Side-chain substitutions in a minibinder against a SocA-like antitoxin

The target was an antitoxin SocA-like Panacea domain-containing protein from Bacteroidales: MTHFDKLRLTEIVLYILNKTNGLDYYHVFKVIYFANVAHLAKYGSLMVSDDFCALPDGPVPSNLYNCVKGEQFCDKDLQSMLDESVSKGKDDAYYMLEAKREADEEYLSKADIEVLDESISENAYLPYGDLRAKSHGEEWKRAFEQHGRKVVDVIGMAKDGMASDGMIAYIKENLAVEDALS

The starting design was a 72-residue minibinder: MLSEEEAEALVDKLEELWPHIGYSLIVKVYEKFGQKPSPKEIMKILKMGREEFREAIRELIKRAREERRRRQ

The two are predicted to dock like this:
């Protein structure tokens, strides 16, 4: 993840928390996941550049997950950005997140806001069991059954989001160009 | 650094992918040419039409070459 990727991810978390007036991290991660799937299927690019891993309870954005959960391999820059911007709620809400400030929408495109608003509307208030079941899509299943690191594939996400064959071709070419620039 | 031919090929490829260019790819283009992106620049490019987008990428490359020349 670039520094800019981490800044955007932080503002995306803030945007969700501003709209929900606080939300537990499980729902936050799934809102981000489904917004990312929709962005990919509609616009041919990722909203979020974080790697998604297939955990038993659904896909999670790996770097965000590690920093929110306090894992020792958390990216230090992302952790600092999140600590300055987001707080944990009350005690029994150890997993609740609250925004310390308004999101800076200069970091967000109209496409980002569209898919975030749609995902918040669809997912933020689903009961845990319903959201968990929804997150166990075909790409999650494929990734979860892999040996080793259970990384969610971008093309698999696009297919779950009902991307057309033409859109999948654009996504593949975008990924190839991005890799060639690395 | 990319050659002039390679840079023009990149510009052509990026225009071909328009409007399905994400912020991540634009950031990579900035980094390839030693430039630091700003949020306003990235989000402005994402809103551009095809011809404006092409010219914006060409201007980025031009700035990078001019900046490199000044350091010589």
């Amino acid at each position: 993840m670039t520094h800019f990727d981490k800044l955007r991810l932080t503002e995306i978390v803030l945007y969700i928390l501003n709209k929900t007036n606080g939300l537990d991290y499980y729902h936050v991660f799934k809102v981000i996941y489904f917004a990312n799937v929709a962005h990919l299927a509609k616009y041919g690019s990722l909203m979020v550049s974080d790697d998604f891993c297939a955990l038993p309870d659904g896909p999670v954005p790996s770097n965000l997950y590690n920093c929110v959960k306090g894992e020792q391999f958390c990216d230090k820059d992302l952790q600092s950005m999140l600590d300055e911007s987001v707080s944990k709620g009350k005690d029994d809400a150890y997993y609740m997140l609250e925004a310390k400030r308004e999101a800076d929408e200069e970091y967000l495109s109209k496409a980002d806001i569209e898919v975030l608003d749609e995902s918040i509307s669809e997912n933020a208030y689903l009961p845990y069991g319903d959201l968990r079941a929804k997150s166990h899509g075909e790409e999650w299943k494929r990734a979860f059954e892999q040996h080793g690191r259970k990384v969610v594939d971008v093309i698999g996400m696009a297919k779950d989001g009902m991307a057309s064959d033409g859109m999948i071709a654009y996504i593949k070419e975008n990924l190839a160009v991005e890799d060639a620039l690395s | 650094m990319l050659s002039e031919e390679e840079a023009e090929a990149l510009v052509d490829k990026l225009e071909e992918l328009w409007p399905h260019i994400g912020y991540s790819l634009i950031v990579k283009v900035y980094e390839k040419f030693g430039q630091k992106p700003s949020p306003k620049e990235i989000m402005k490019i994402l809103k551009m039409g095809r011809e404006e987008f092409r010219e914006a990428i060409r201007e980025l490359i031009k700035r990078a070459r001019e900046e490199r020349r000044r350091r010589q």

The site combined the target's N-terminal helix (Phe4, Asp5, Arg8), the region from Tyr43 to Ser49, a stretch around Glu106 and Tyr107, and the C-terminal region from Met167 onward. It offered exposed aromatic rings among many acidic side chains. The binder's first helix lay along the C-terminal region, followed by a loop near target Tyr43, while its second and third helices flanked target Phe4.

Nothing was measured in a laboratory: each structure was computed, and each effect was judged from the predicted interface. Every design was made from, and compared with, the best one so far, called the working design. Substitutions always refer to the binder.

With H20Q and Y23Q, predicted affinity was severely compromised. In the binder's loop, His20 had rested against target Tyr43, Met167 and Tyr170, hydrogen bonding to the Tyr43 backbone and, through its own backbone, to Asn174. Tyr23, in the second helix, had covered target Phe4 and Arg8 and hydrogen bonded to Asp5 and Ser49. No reliable complex emerged with the glutamines, which can form hydrogen bonds but lack a ring's flat surface. The starting design stayed.

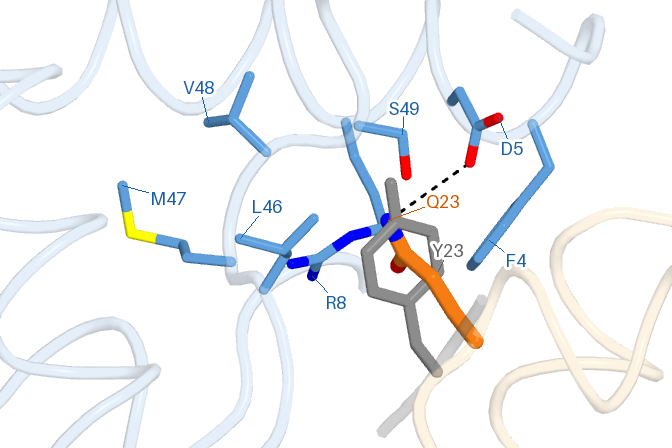
Y23Q near target Phe4, Asp5, Arg8 and Ser49, with the old side chain gray, the new one orange and target residues blue. The close-ups each come from a single predicted structure, whose polar contacts are dashed; only those that persist from model to model count as bonds in the text.

Predicted binding with Y23N and I42M stayed about level, and neither was kept. Asn23 retained only the contact with target Phe4, which Met42 touched from the third helix as isoleucine had. Binder Lys28 gained a salt bridge to target Glu178. The tyrosine therefore looked replaceable, which hinted that losing His20 had mattered in the previous design.

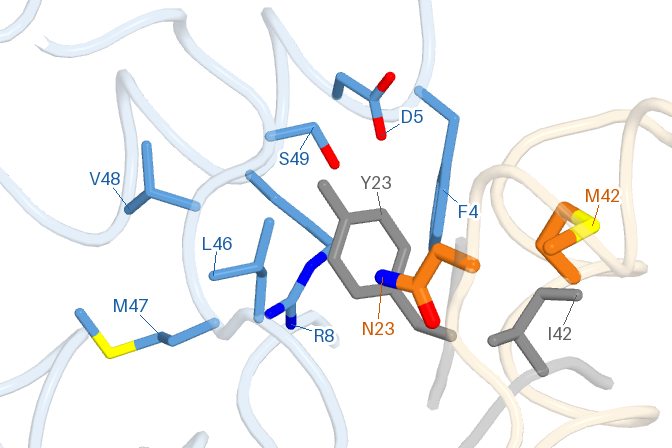
Y23N and I42M near target Phe4, Asp5, Arg8 and Ser49.

Against L17S and K40Y, the working design was predicted to be much the better binder. Leu17, in the first helix, had leaned on target Glu173 and Asn174, and Lys40, in the third, had formed a salt bridge with target Glu106. The variant could not be placed with confidence. Serine removed nonpolar bulk and tyrosine removed a charge, and either loss could have been responsible.

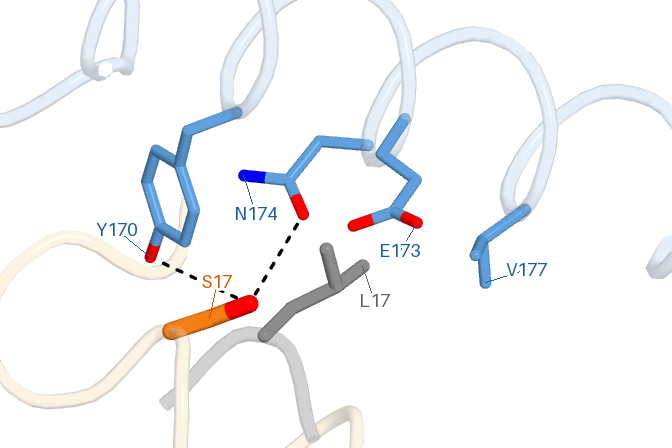
L17S near target Tyr170, Glu173, Asn174 and Val177.

The K28Y and P39V variant was predicted to bind far worse and was set aside. Lys28 had reached from the second helix to target Glu178 and Leu181, while Pro39, early in the third, had sat against target Phe4 and Tyr107. No trustworthy arrangement was found. Tyrosine gave up a positive charge beside a glutamate, and branched valine may have fitted poorly against the rings.

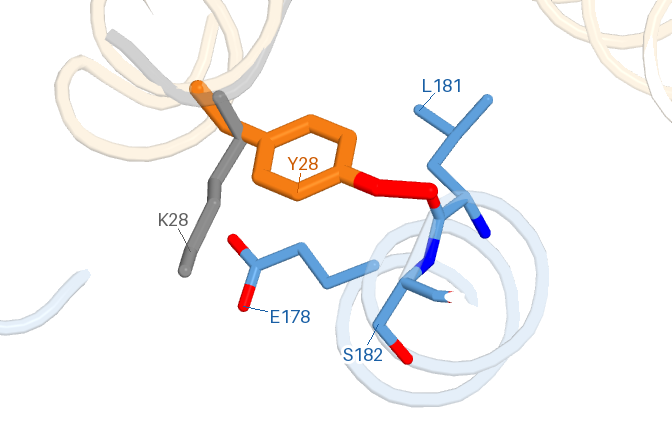
K28Y near target Glu178, Leu181 and Ser182.

The form carrying Y23M and L46H was predicted to grip the target much more tightly, and became the working design. Met23 still lay against target Phe4 and Arg8, without the tyrosine's hydrogen bonds. Binder Ser24 left target Glu178 and took over those bonds to Asp5 and Ser49, and binder Leu17 reached target Tyr170. Flexible methionine may have made room for the serine while preserving nonpolar contact. His46, in the third helix, only grazed target Ser109, as leucine had, but its share of the gain was not isolated.

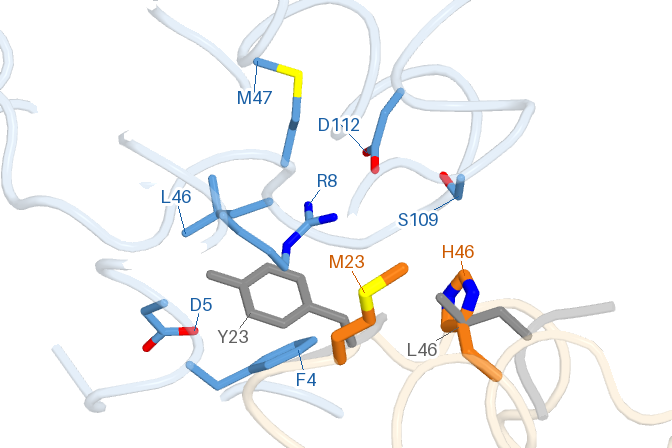
Y23M and L46H near target Phe4, Asp5, Arg8 and Ser109.

From this new baseline, K32R and I42F sharply lowered predicted affinity and were dropped. Lys32, in the second helix, had touched target Leu181, and Ile42 had touched target Phe4. The variant gave no dependable complex. Arginine preserved the charge with a broader tip, while a rigid phenylalanine ring may have crowded a space that had accepted methionine.

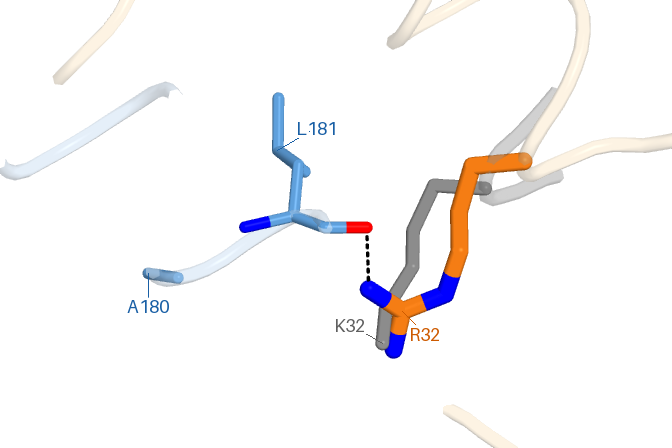
K32R near target Ala180 and Leu181.

Predicted affinity was also badly compromised with P39E and M43H, so neither was retained. Pro39 had met target Phe4 and Tyr107, and binder Met43 had stretched from the third helix across target Phe4, Glu106, Tyr107 and Leu108. The new binder's position was uncertain. Glutamate plausibly suited neither the aromatic patch nor nearby target Glu106, and histidine lacked methionine's flexible reach.

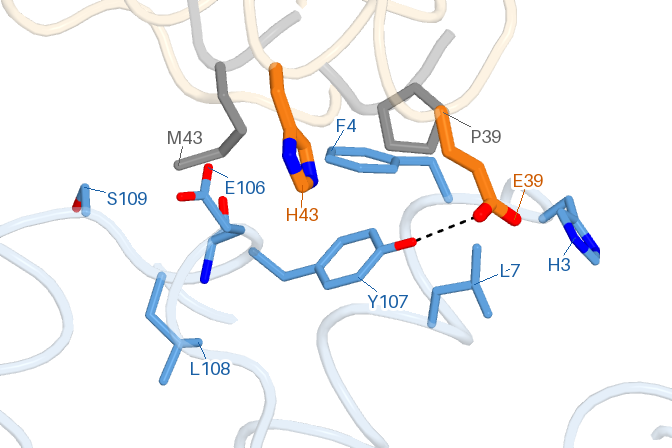
P39E and M43H near target Phe4, Glu106, Tyr107 and Leu108.

With I21V and P39A, predicted binding went up, and both were carried forward. In the loop, Ile21 had brushed target Ser45 and Asn174, whereas Val21 brushed only Asn174. Ala39 kept proline's contacts with target Phe4 and Tyr107. The contacts did not explain the gain, although a small nonpolar residue at 39 would fit with the poorer designs containing valine or glutamate there.

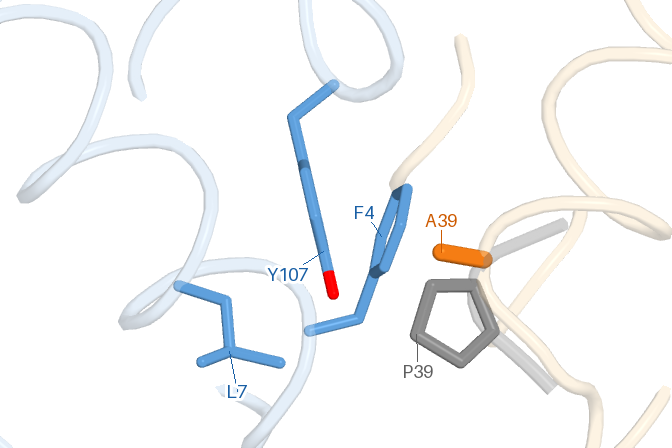
P39A near target Phe4, Leu7 and Tyr107.

A design with G22N and I42V roughly matched the working design in predicted binding and did not replace it. Gly22, in the loop, had hardly reached target Ser45. Asn22 settled against it and hydrogen bonded to the backbone of target Leu46, while Val42 kept the contact with target Phe4. Binder Met23 lost touch with target Arg8, among other shifts, so gains and losses may have cancelled.

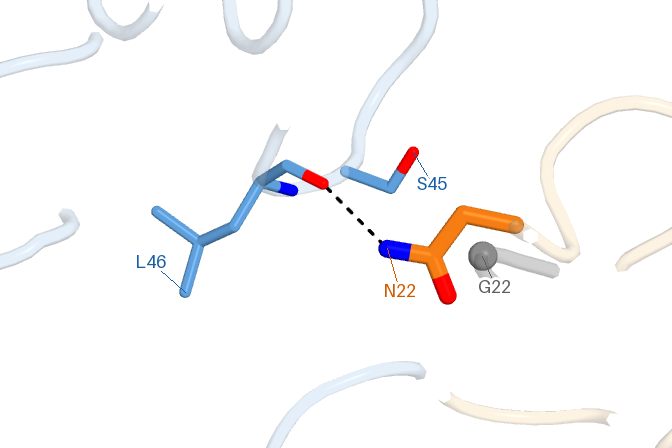
G22N near target Ser45 and Leu46.

The variant pairing G22N with K36E was predicted to bind far worse and was discarded. Asn22 made the same new contacts, but binder His20 lost target Met167 and binder Met23 lost target Ser109. Loop position 36 had no steady target contact as lysine or glutamate. Reversing its charge may have been unfavorable near an acidic target, though the contacts left the size of the drop unexplained.

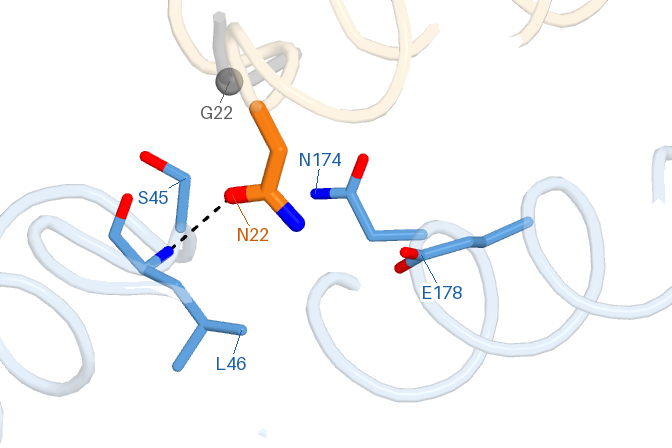
G22N near target Ser45, Leu46, Asn174 and Glu178.

The G22N and K40R form was likewise predicted to grip much less tightly, and was not kept. Asn22 now also hydrogen bonded through its backbone to target Asn174, and Arg40 formed a salt bridge with target Glu106, where the lysine by then had no steady partner. Meanwhile binder Ser24 traded target Asp5 for Glu178, and Met23 again lost target Ser109. The added polar contacts may have come at the cost of the second helix's fit.

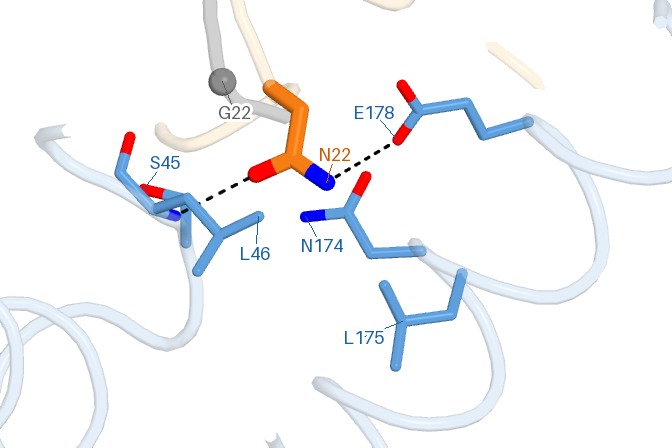
G22N near target Ser45, Leu46, Asn174 and Glu178.

Relative to the working design, K13N and H20T greatly lowered predicted affinity. Lys13, in the first helix, had formed a salt bridge with target Glu173 and touched Val177, and His20 had bridged the target's Tyr43 backbone and Tyr170. No credible complex remained. Asparagine was short and uncharged, and threonine probably could not span the space the histidine ring had filled.

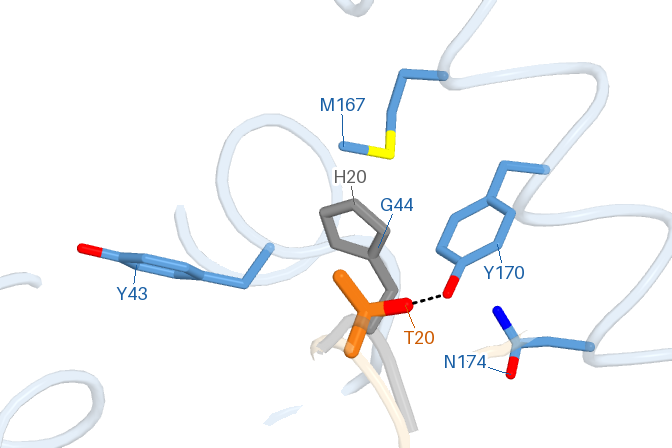
H20T near target Tyr43, Met167, Tyr170 and Asn174.

For H20L and S24K, predicted affinity was again heavily compromised, leaving the working design in place. The binding arrangement could not be resolved. Leucine offered bulk but no side-chain hydrogen bond to the target's Tyr43 backbone. Lysine was far longer than Ser24, which had bonded to target Asp5 and Ser49, and would have brought a positive charge close to target Arg8.

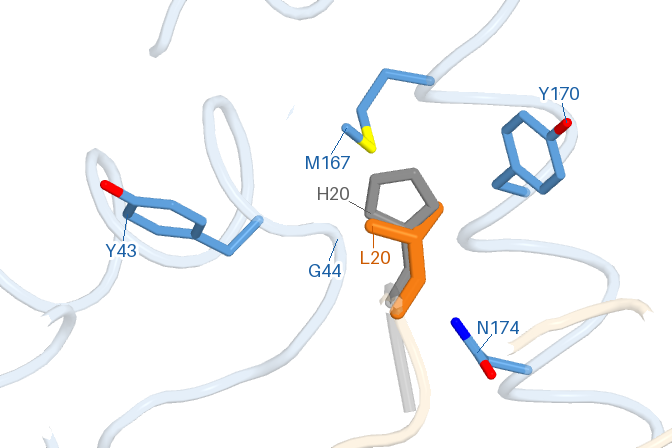
H20L near target Tyr43, Met167, Tyr170 and Asn174.

Predicted binding with I42V and M43K went up, and this became the working design. Val42 still touched target Phe4. Met43 had lain along target Glu106 through Ser109, whereas Lys43 kept contact with Glu106 and hydrogen bonded to the backbone of target Glu105 and Leu108. Binder Glu31 also reached target Thr2. Lysine's amino group suits exposed backbone carbonyls, an attractive explanation, but valine was never tested alone and may have contributed.

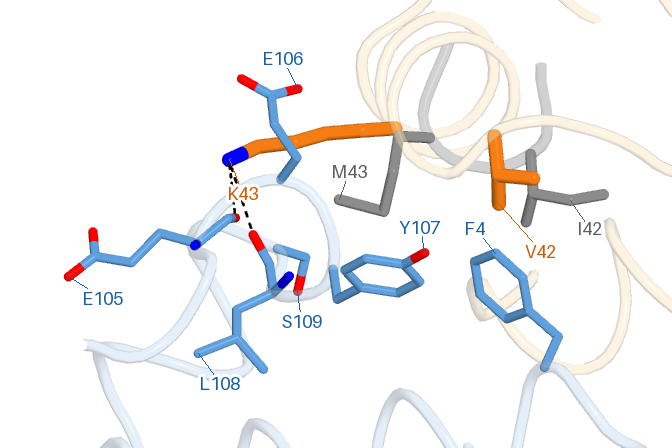
I42V and M43K near target Phe4, Glu105, Glu106 and Leu108.

Faced with S24N and E31A, the working design remained the better predicted binder. Asn24 kept serine's hydrogen bond to target Ser49 but exchanged Asp5 for Arg8. Ala31, in the second helix, lost the glutamate's contact with target Thr2. The complex was still recognizable, and either change could have accounted for the decline.

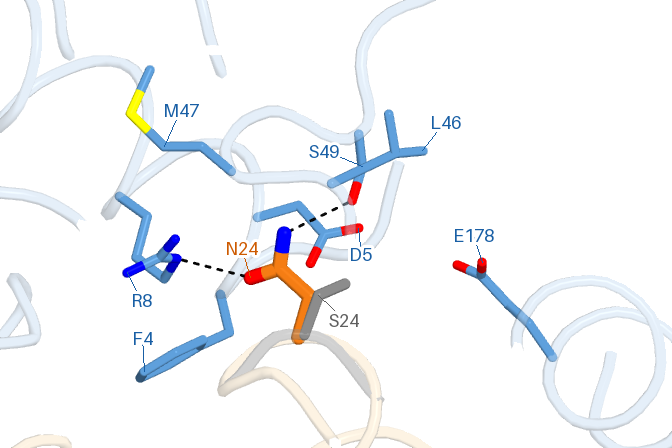
S24N near target Asp5, Arg8 and Ser49.

The M23V and S24T variant was predicted to bind far worse and was passed over. Met23 had extended to target Arg8 and Ser109, beside Ser24 and its bonds to target Asp5 and Ser49. The variant had no convincing placement. Both replacements branch next to the backbone, which helices tend to disfavor, and threonine's extra methyl group may have obstructed the hydrogen bonds.

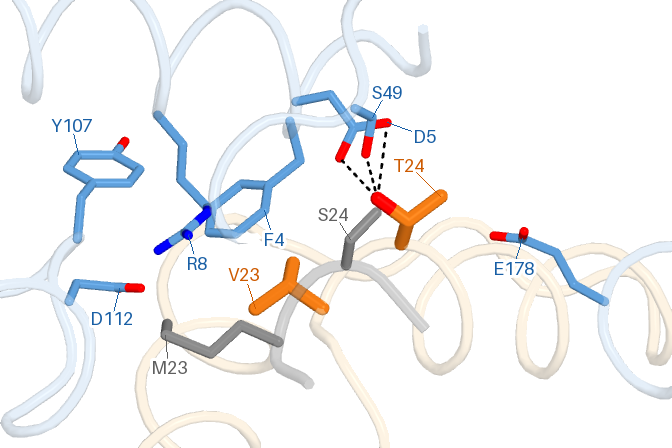
M23V and S24T near target Phe4, Asp5, Arg8 and Ser49.

The V27I and K40E form was predicted to grip far less tightly and was also set aside. Val27, in the second helix, had rested on target Phe4, and Lys40 had only skimmed target Glu106. No reliable complex was obtained. Isoleucine may have overfilled the space beside the ring, or the new glutamate may have repelled Glu106.

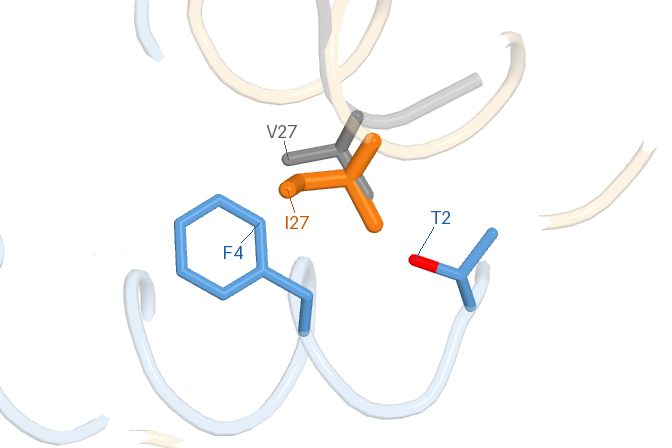
V27I near target Thr2 and Phe4.

Compared with the working design, K13R and H20I markedly lowered predicted affinity. Arg13 preserved the salt bridge to target Glu173 and the contact with Val177. Ile20 touched target Tyr43, Gly44 and Tyr170, but lost Met167 and the hydrogen bonds to Tyr43 and Asn174. This pointed toward position 20, where nonpolar contact alone seemed a poor replacement for histidine.

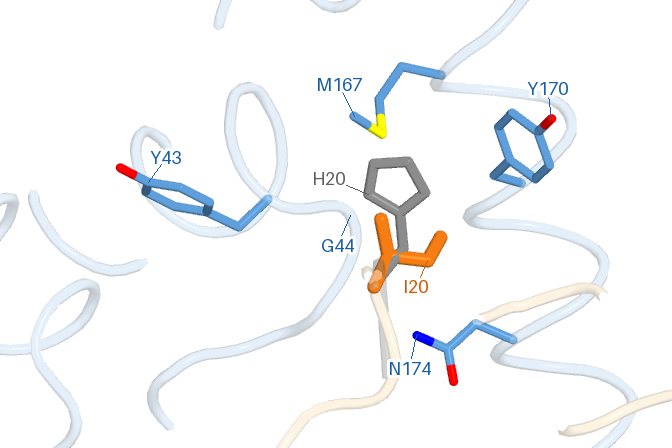
H20I near target Tyr43, Gly44, Met167 and Tyr170.

The best design overall carried I21V, Y23M, P39A, I42V, M43K and L46H. Its interface was predicted with confidence, and its expected binding was far better than that of the start.

Its sequence was: MLSEEEAEALVDKLEELWPHVGMSLIVKVYEKFGQKPSAKEVKKIHKMGREEFREAIRELIKRAREERRRRQ

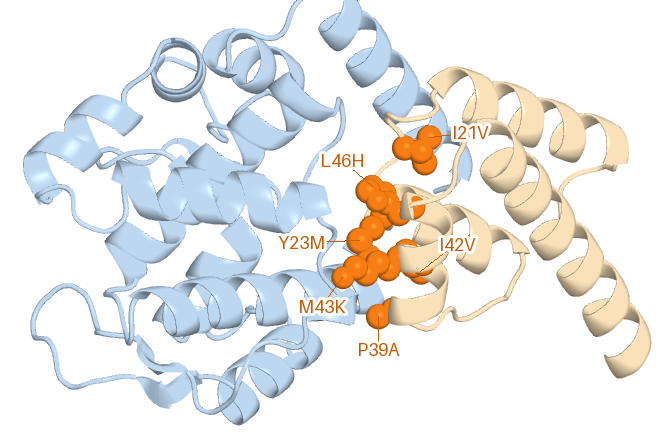
The whole final complex, with the target pale blue, the binder pale orange and side chains that differ from the start shown as orange spheres.

Since substitutions came in pairs, the preferences at single positions remained inferences. The predictions favored histidine at binder position 20, combining ring contact with a hydrogen bond to the target's Tyr43 backbone, and methionine at 23 beside a small serine at 24 that could reach target Asp5 and Ser49. Around target Phe4 they favored compact nonpolar residues: Val27, Ala39 and Val42. Along the target's C-terminal helix, the best design kept binder Leu10, Leu17, Leu25 and Lys32 for nonpolar contact, with Lys13 and Lys28 paired to target Glu173 and Glu178. Binder Lys43 suited the exposed backbone of target Glu105 and Leu108.

The predictions disfavored designs that replaced His20, enlarged Ser24, put isoleucine at 27 or phenylalanine at 42, or introduced glutamate at 36, 39 or 40. Extra hydrogen bonds from Asn22 and a salt bridge from Arg40 brought no predicted gain in the designs that carried them, so a new contact was best judged together with what shifted around it.